Q: The target is an ACT-like domain-containing protein from Gammaproteobacteria: MDDERLYRFEFPERPGALLAFLTAIGNNWNISLFHYRNHGSDYGRLLAGVQIPDVELESFRQHVDDLGYPHTDESDNPVYKMFLA

The starting nanobody is: QVQLAESGGGLVQAGGSLRLSCAASGRTDDIFGMGWFRQAPGKERDFVAGIKLSNGKTYYADSVKGRFTITRDNYKNTLYLQMDSLKPEDTAVYYCKGATVDDDNFKPAAVWGQGTLVTVSS

The predicted pose of the binder on its target:
């Protein structure tokens, strides 16, 4: 099964924020897509694909909420969703 | 920025075969999915086939399953569509699409090629 979900993050304090993300999320779930950029702003942006089994989804959402960084679930984005049969 | 260029279209008899190519250039590391769409005269652009780069999974419209095969050459950054058992109904302009990351807002974004015409005669 394809349990990949797509999330976009903004990290206002980039060095510590990215490490916190990798520690909280990457230690618990496989990150299958990882696109990170500093666009010359005071923050970094991440578009991440994360493989999250349905039974773990509430735990994942809690981990993301506990991180406290701006984020958006992009899994229903038409550009991405088109590849999910 | 990502640029896509299709080639390989042409005129072919029903029952024949063609292979389309789509060469990607520019920020190709930003691509996370690729696919083929087609637009027949007077119709909307319809999905044909796609591939998700994270796991290599392929997807096909029901109308082309078993006849078309999508593949990708990672080293050449080229997407292919092998079209076998072609029918007059397959006549369309075929477009390559890339699923990429928008530089401004970092959201999923589409990039399209210019299209290549496939005409299948009866």
């Amino acid at each position: 099964m394809d349990d990949e979900r797509l999330y976009r993050f903004e990290f206002p304090e980039r060095p510590g924020a990215l490490l916190a993300f990798l520690t909280a999320i990457g230690n618990n779930w496989n990150i299958s897509l990882f696109h990170y950029r500093n666009h010359g702003s005071d923050y970094g942006r991440l578009l991440a694909g994360v493989q999250i089994p349905d039974v773990e989804l509430e735990s994942f959402r809690q981990h993301v909420d506990d991180l406290g960084y701006p984020h958006t679930d992009e899994s229903d984005n038409p550009v991405y969703k088109m590849f999910l049969a | 920025q990502v640029q896509l260029a299709e080639s390989g279209g042409g005129l072919v008899q029903a029952g024949g075969s063609l292979r389309l190519s789509c060469a990607a250039s520019g920020r190709t590391d930003d691509i996370f999915g690729m696919g083929w769409f087609r637009q027949a005269p007077g119709k909307e652009r319809d999905f044909v086939a796609g591939i998700k780069l994270s796991n290599g999974k392929t997807y096909y419209a029901d109308s082309v399953k078993g006849r078309f095969t999508i593949t990708r050459d990672n080293y050449k950054n080229t997407l292919y569509l092998q079209m076998d058992s072609l029918k007059p109904e397959d006549t369309a302009v075929y477009y390559c699409k890339g699923a990429t990351v928008d530089d401004d807002n970092f959201k999923p974004a589409a990039v399209w090629g210019q299209g290549t015409l496939v005409t299948v005669s009866s």

A: All structures and outcomes here are computed, with each effect based on how a model rates the predicted interface, and none is measured.

Q: Numbering sequentially along each chain, take Y59L with N105R. The binder's Tyr59, in CDR2, lies against target Phe83, Leu84 and Ala85 and hydrogen-bonds to the Phe83 backbone. Its Asn105, in CDR3, grazes target Arg8 and Arg45. Is this a predicted upgrade or downgrade?

A: Neither; the model sees a sideways move. Leu59 only brushes target Met82, and Arg105 brushes Arg8. Binder Pro108 gains contacts with target Asn77 and Tyr80, which may offset the losses. The starting design remains the current lead.

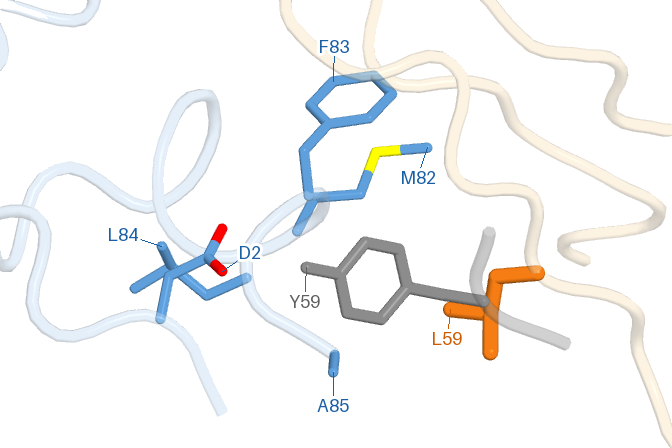
Y59L beside target Met82, Phe83, Leu84 and Ala85, with the old side chain gray, the new one orange and target residues blue. Throughout, dashed lines are the polar contacts of just the one model drawn; the text follows the consensus of the predictions, so the two can differ.

Q: Next are S54V and A109E. Binder Ser54, in CDR2, hydrogen-bonds to target Glu4 and touches Ser32, while CDR3's Ala109 skims target Val79. Should we expect a gain of binding?

A: No, a loss is predicted. The model cannot place this variant reliably, so contacts offer no explanation, although valine cannot make serine's hydrogen bond.

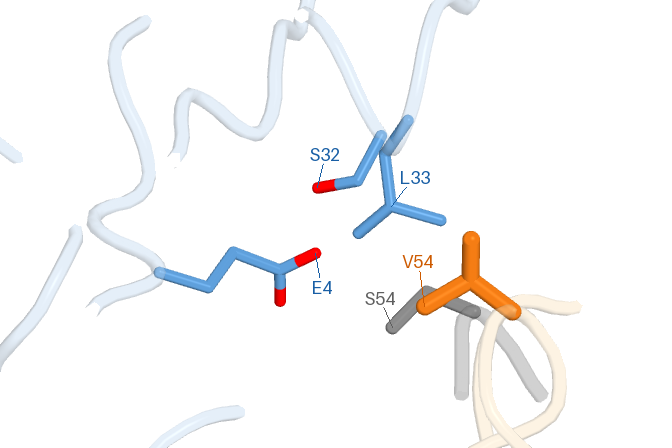
S54V laid onto the earlier design's pose, near target Glu4, Ser32 and Leu33.

Q: D30Y and G33A are in CDR1, where Asp30 forms a salt bridge with target Arg37 and Gly33 just reaches target Phe83. Can this variant out-bind the current lead?

A: No, it is predicted to tie. Tyr30 hydrogen-bonds to Arg37 and Ala33 rests on Phe83, but binder Lys52 and Tyr59 lose their hold on Phe83. The exchanges seem to cancel.

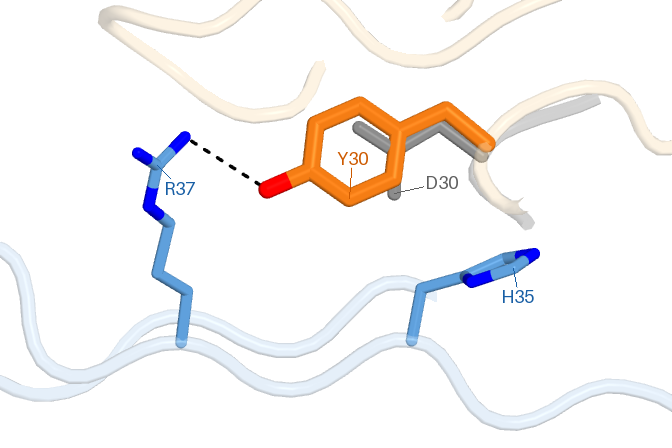
D30Y with target His35 and Arg37.

Q: What about S54R with F106V? Ser54 bonds to target Glu4, and CDR3's Phe106 nestles among target His35, Tyr36, Arg37, Arg45, Leu46 and Leu47. Upgrade or downgrade?

A: A predicted downgrade. Arg54 trades Glu4 for the target's Ser32 backbone and Leu33, while Val106 no longer reaches His35 or Tyr36. Valine probably underfills the site, though either mutation could be responsible.

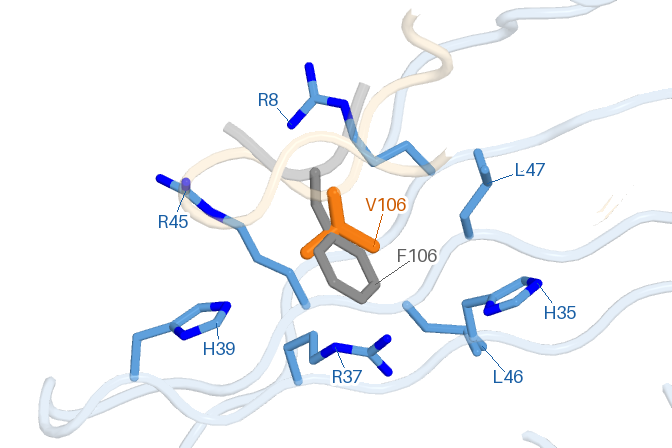
F106V among target Arg8, His35, Arg37, His39, Arg45, Leu46 and Leu47.

Q: D104Q and N105Q are neighbors in CDR3. Asp104 makes a backbone hydrogen bond with target Arg45, and Asn105 lightly touches target Arg8 and Arg45. Does this count as gaining binding?

A: No, predicted binding is neutral. Both glutamines keep those contacts. A bond made through the backbone can survive a side-chain swap, which may be why the charge at 104 seems dispensable.

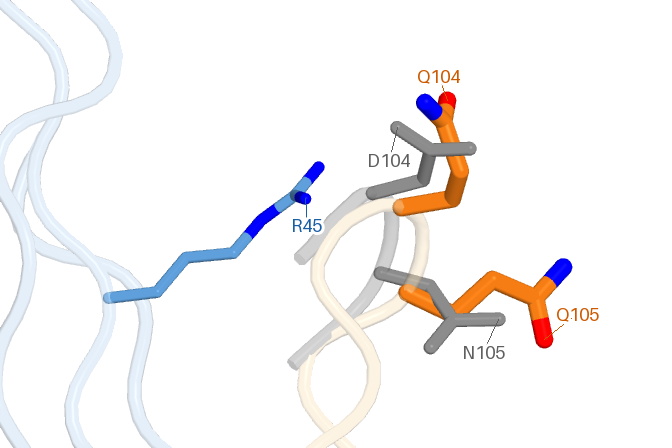
D104Q and N105Q beside target Arg45.

Q: Consider A99G with A109D, also in CDR3. Ala99 sits against target Phe83, and Ala109 is at the edge of target Val79. Can this beat the current lead?

A: No, it falls short in the prediction. Gly99 has only glancing contact with Val79 and Phe83, and Asp109 adds nothing. Removing a methyl from a hydrophobic contact and placing a charge near valine are both plausible costs.

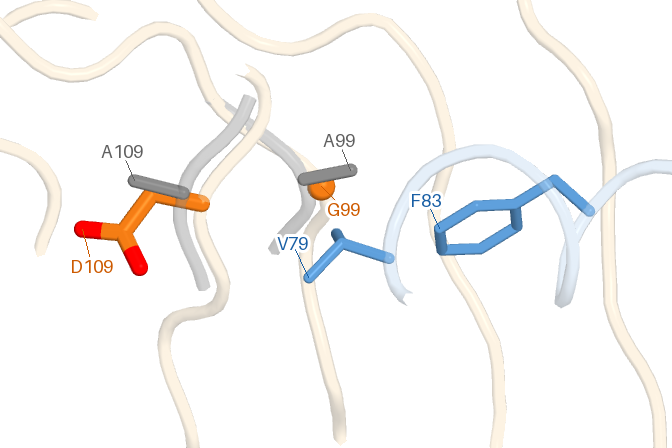
A99G and A109D with target Val79 and Phe83.

Q: S54V now comes with N55R in CDR2. Ser54 contacts target Glu4 and Ser32, while Asn55 grazes target Asp2. Is that a step up or down?

A: A step down, the model predicts. Val54 and Arg55 only skim target Ser32, with the valine also brushing Leu33. The Glu4 bond disappears without new packing to replace it, a likely cost.

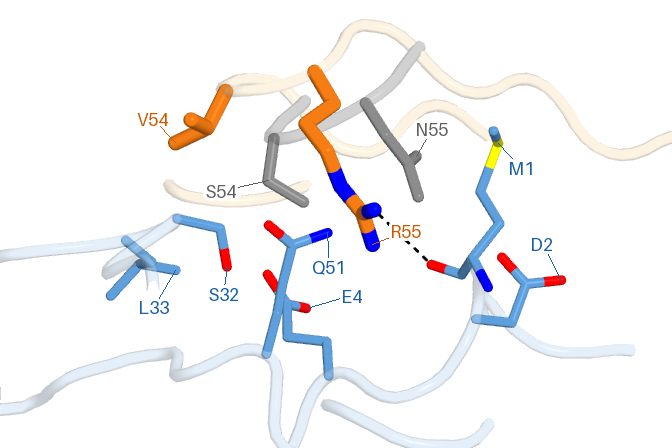
S54V and N55R near target Met1, Asp2, Glu4, Ser32, Leu33 and Gln51.

Q: Take D30N with P108R. Binder Asp30 pairs with target Arg37, and CDR3's Pro108 tucks against target Leu47, Glu74, Asn77 and Val79. Is a gain of binding expected?

A: No, a large loss is predicted, with no dependable binding pose. Asp30 was replaced earlier in a neutral variant, so suspicion leans toward Arg108, which puts a long, charged chain where a compact ring fitted.

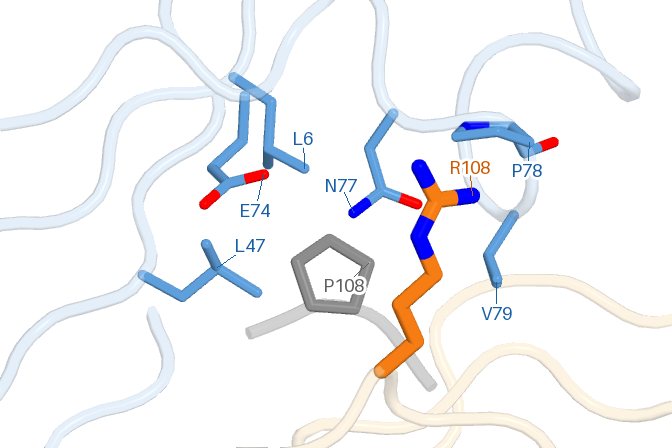
P108R laid onto the earlier design's pose, among target Leu6, Leu47, Glu74, Asn77, Pro78 and Val79.

Q: D30T and G33F again alter the binder's salt bridge to target Arg37 and its faint contact with target Phe83. Can they outdo the current lead?

A: No, the variant is predicted to fall short. Thr30 leaves Arg37 and merely brushes target His35. Phe33 meets target Tyr80, Phe83 and Leu84, but binder Lys52 and Tyr59 lose Phe83. The new ring may simply displace existing contacts.

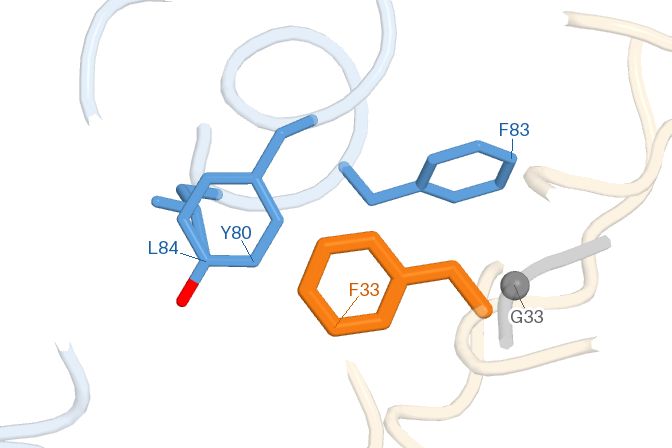
G33F with target Tyr80, Phe83 and Leu84.

Q: K52R and Y59H are both in CDR2. Lys52 forms salt bridges with target Asp2 and Glu4 and touches Phe83. Tyr59 covers target Phe83 through Ala85 and bonds to the Phe83 backbone. Upgrade or downgrade?

A: A predicted upgrade, and this becomes the current lead. Arg52 keeps both salt bridges, takes over the Phe83 backbone bond and adds Leu84, while His59 retains only Ala85. Arginine's broad guanidinium group may serve the acidic residues and the backbone together, though neither mutation is tested alone.

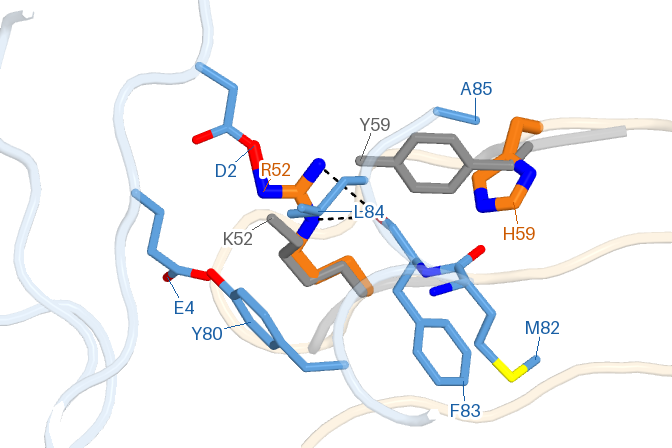
K52R and Y59H with target Asp2, Glu4, Tyr80 and Met82 through Ala85.

Q: On that lead, try A99Y with F106K. Ala99 rests on target Phe83, and Phe106 spans the target's His35 to Arg37 and Arg45 to Leu47 stretches. Does it gain binding?

A: No, predicted binding drops sharply, and the model finds no trustworthy pose. Lysine would bring positive charge between two target arginines, and tyrosine may be too large for alanine's space.

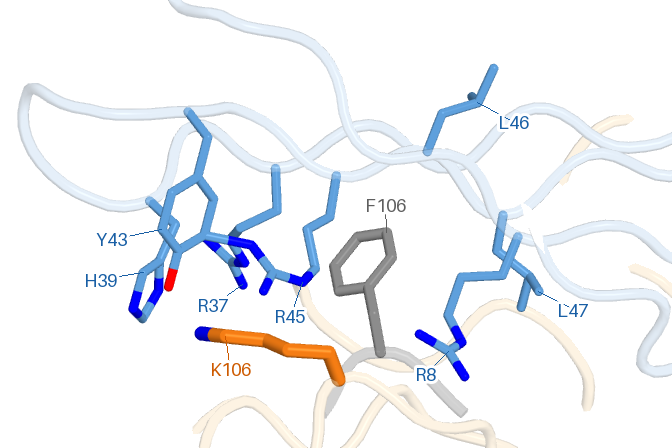
F106K with target Arg8, Arg37, His39, Tyr43, Arg45, Leu46 and Leu47.

Q: G33V and F106I change the binder's glycine near target Phe83 and its ring between target Arg37 and Leu47. Can this variant out-bind the current lead?

A: No, it falls far short in the model. Ile106 keeps the ring's neighbors and adds target Arg8, and Val33 meets Tyr80 and Phe83, so their contacts do not explain the drop. However, binder Arg52 loses Phe83 and His59 loses Ala85. Crowding at 33 could contribute, as could losing a flat aromatic face beside the arginines.

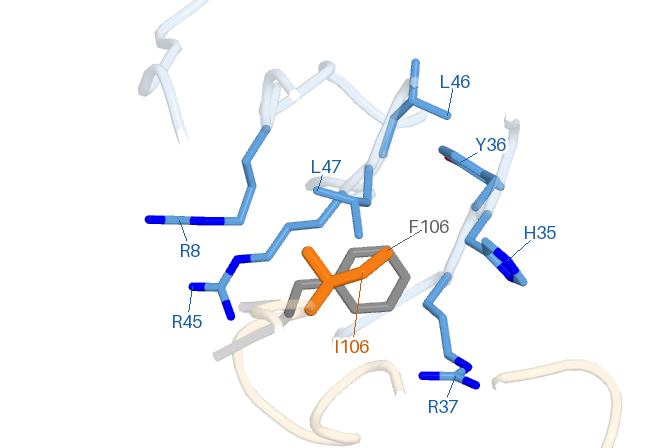
F106I among target Arg8, His35, Tyr36, Arg37, Arg45, Leu46 and Leu47.

Q: Next come K97G and N105T in CDR3. Lys97 leans on target Met82, while Asn105 hardly reaches target Arg8 and Arg45. Upgrade or downgrade?

A: A large predicted upgrade, making this the current lead. Gly97 only grazes target Phe83, and Thr105 touches as little as asparagine did. Elsewhere, binder Phe37 gains Phe83 and binder Phe32 shifts from target Tyr80 to Leu47 and Leu84, while Arg52 lets go of Phe83. Removing a long, charged chain may let the hydrophobic surfaces settle together, but Thr105 could share the credit.

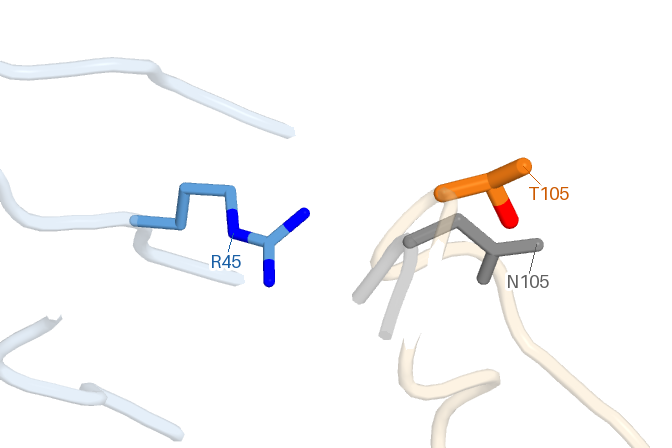
N105T beside target Arg45.

Q: From there, take F32Y and S54F. CDR1's Phe32 lies against target Leu33, His35, Leu47 and Leu84, and binder Ser54 now only brushes target Ser32. Should this be considered a gain of binding?

A: Yes, a gain is predicted, and it is the new current lead. Tyr32 keeps the same partners, while Phe54 spreads over target Ser32, Leu33 and Phe34. Binder His59 also bonds to the target's Phe83 backbone, and Thr105 makes a backbone bond with Arg8. A flat ring may cover this strand better than valine or arginine did, although those had different partner mutations and an earlier lead.

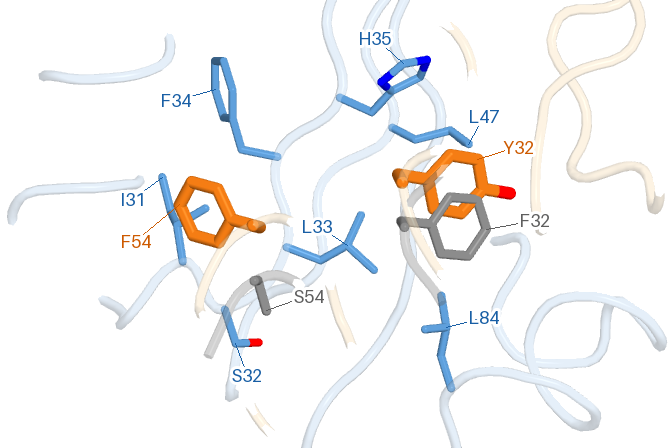
F32Y and S54F with target Ile31 through His35, Leu47 and Leu84.

Q: V101I and A109M enlarge two CDR3 residues. Val101 touches target Leu47, and Ala109 skims target Val79. Can they beat the current lead?

A: No, the prediction falls short. Ile101 and Met109 make the same contacts as before, leaving the loss unexplained. Still, all three replacements of Ala109 appear in weaker variants, hinting that it suits a small residue.

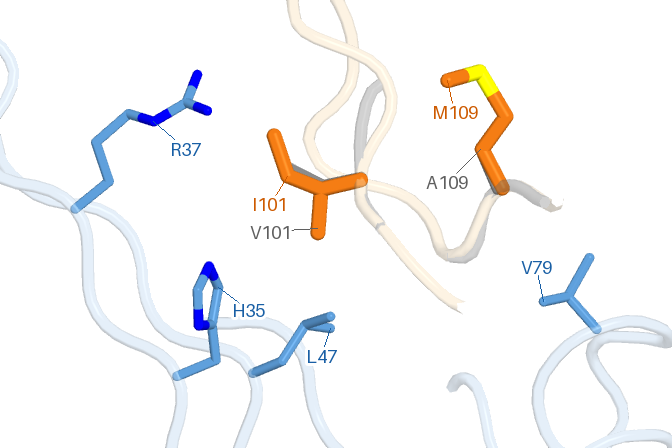
V101I and A109M near target His35, Arg37, Leu47 and Val79.

Q: And T105W with K107D? Binder Thr105 makes a backbone bond with target Arg8, and Lys107 lies against that arginine despite their like charges. Upgrade or downgrade?

A: A large predicted downgrade. Trp105 keeps the bond and adds target Arg45. Asp107 forms a salt bridge with Arg8 but sits near the target's negative Glu74. Binder Asp103, Phe106 and Pro108 each lose a contact, so repulsion or tryptophan's bulk may unsettle the loop.

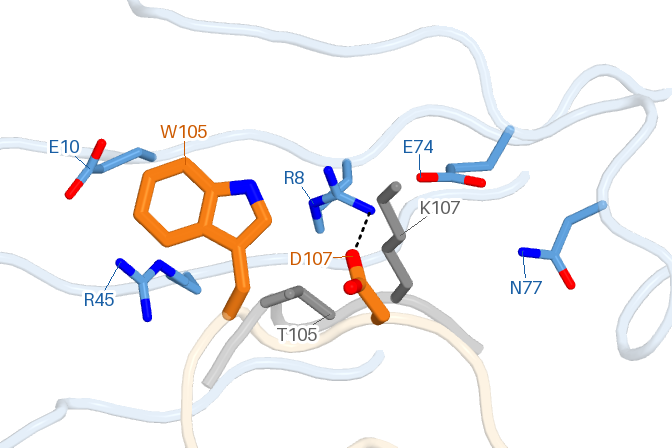
K107D and T105W with target Arg8, Glu10, Arg45, Glu74 and Asn77.

Q: Which design is best overall?

A: The one carrying K52R, Y59H, K97G, N105T, F32Y and S54F. It has a confidently modelled interface and is predicted to bind far better than the start: QVQLAESGGGLVQAGGSLRLSCAASGRTDDIYGMGWFRQAPGKERDFVAGIRLFNGKTHYADSVKGRFTITRDNYKNTLYLQMDSLKPEDTAVYYCGGATVDDDTFKPAAVWGQGTLVTVSS

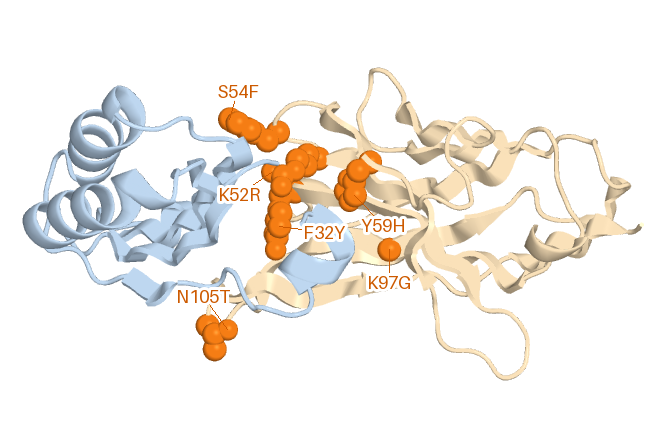
The whole final complex, with the target pale blue, the binder pale orange and side chains that differ from the start as orange spheres.

Q: What does this target want from a binder?

A: The predictions favor hydrophobic cover for the target's Val79, Met82 and Phe83, supplied by binder Phe37, Ala99, Ala110 and Trp112, with glycine at 97 leaving room. They favor aromatic rings at binder 32, 54 and 106 against the target's strands, and compact Pro108 against Leu47 and Val79. At the polar edges, binder Arg52 pairs with target Glu4, Asp30 and Asp103 pair with Arg37, and His59 bonds to the Phe83 backbone.

They disfavor replacing Phe106, Pro108 or Ala99, adding bulk at 33 or 109, and combining tryptophan at 105 with an acid at 107. Because the mutations come in pairs, each single-position preference remains an inference.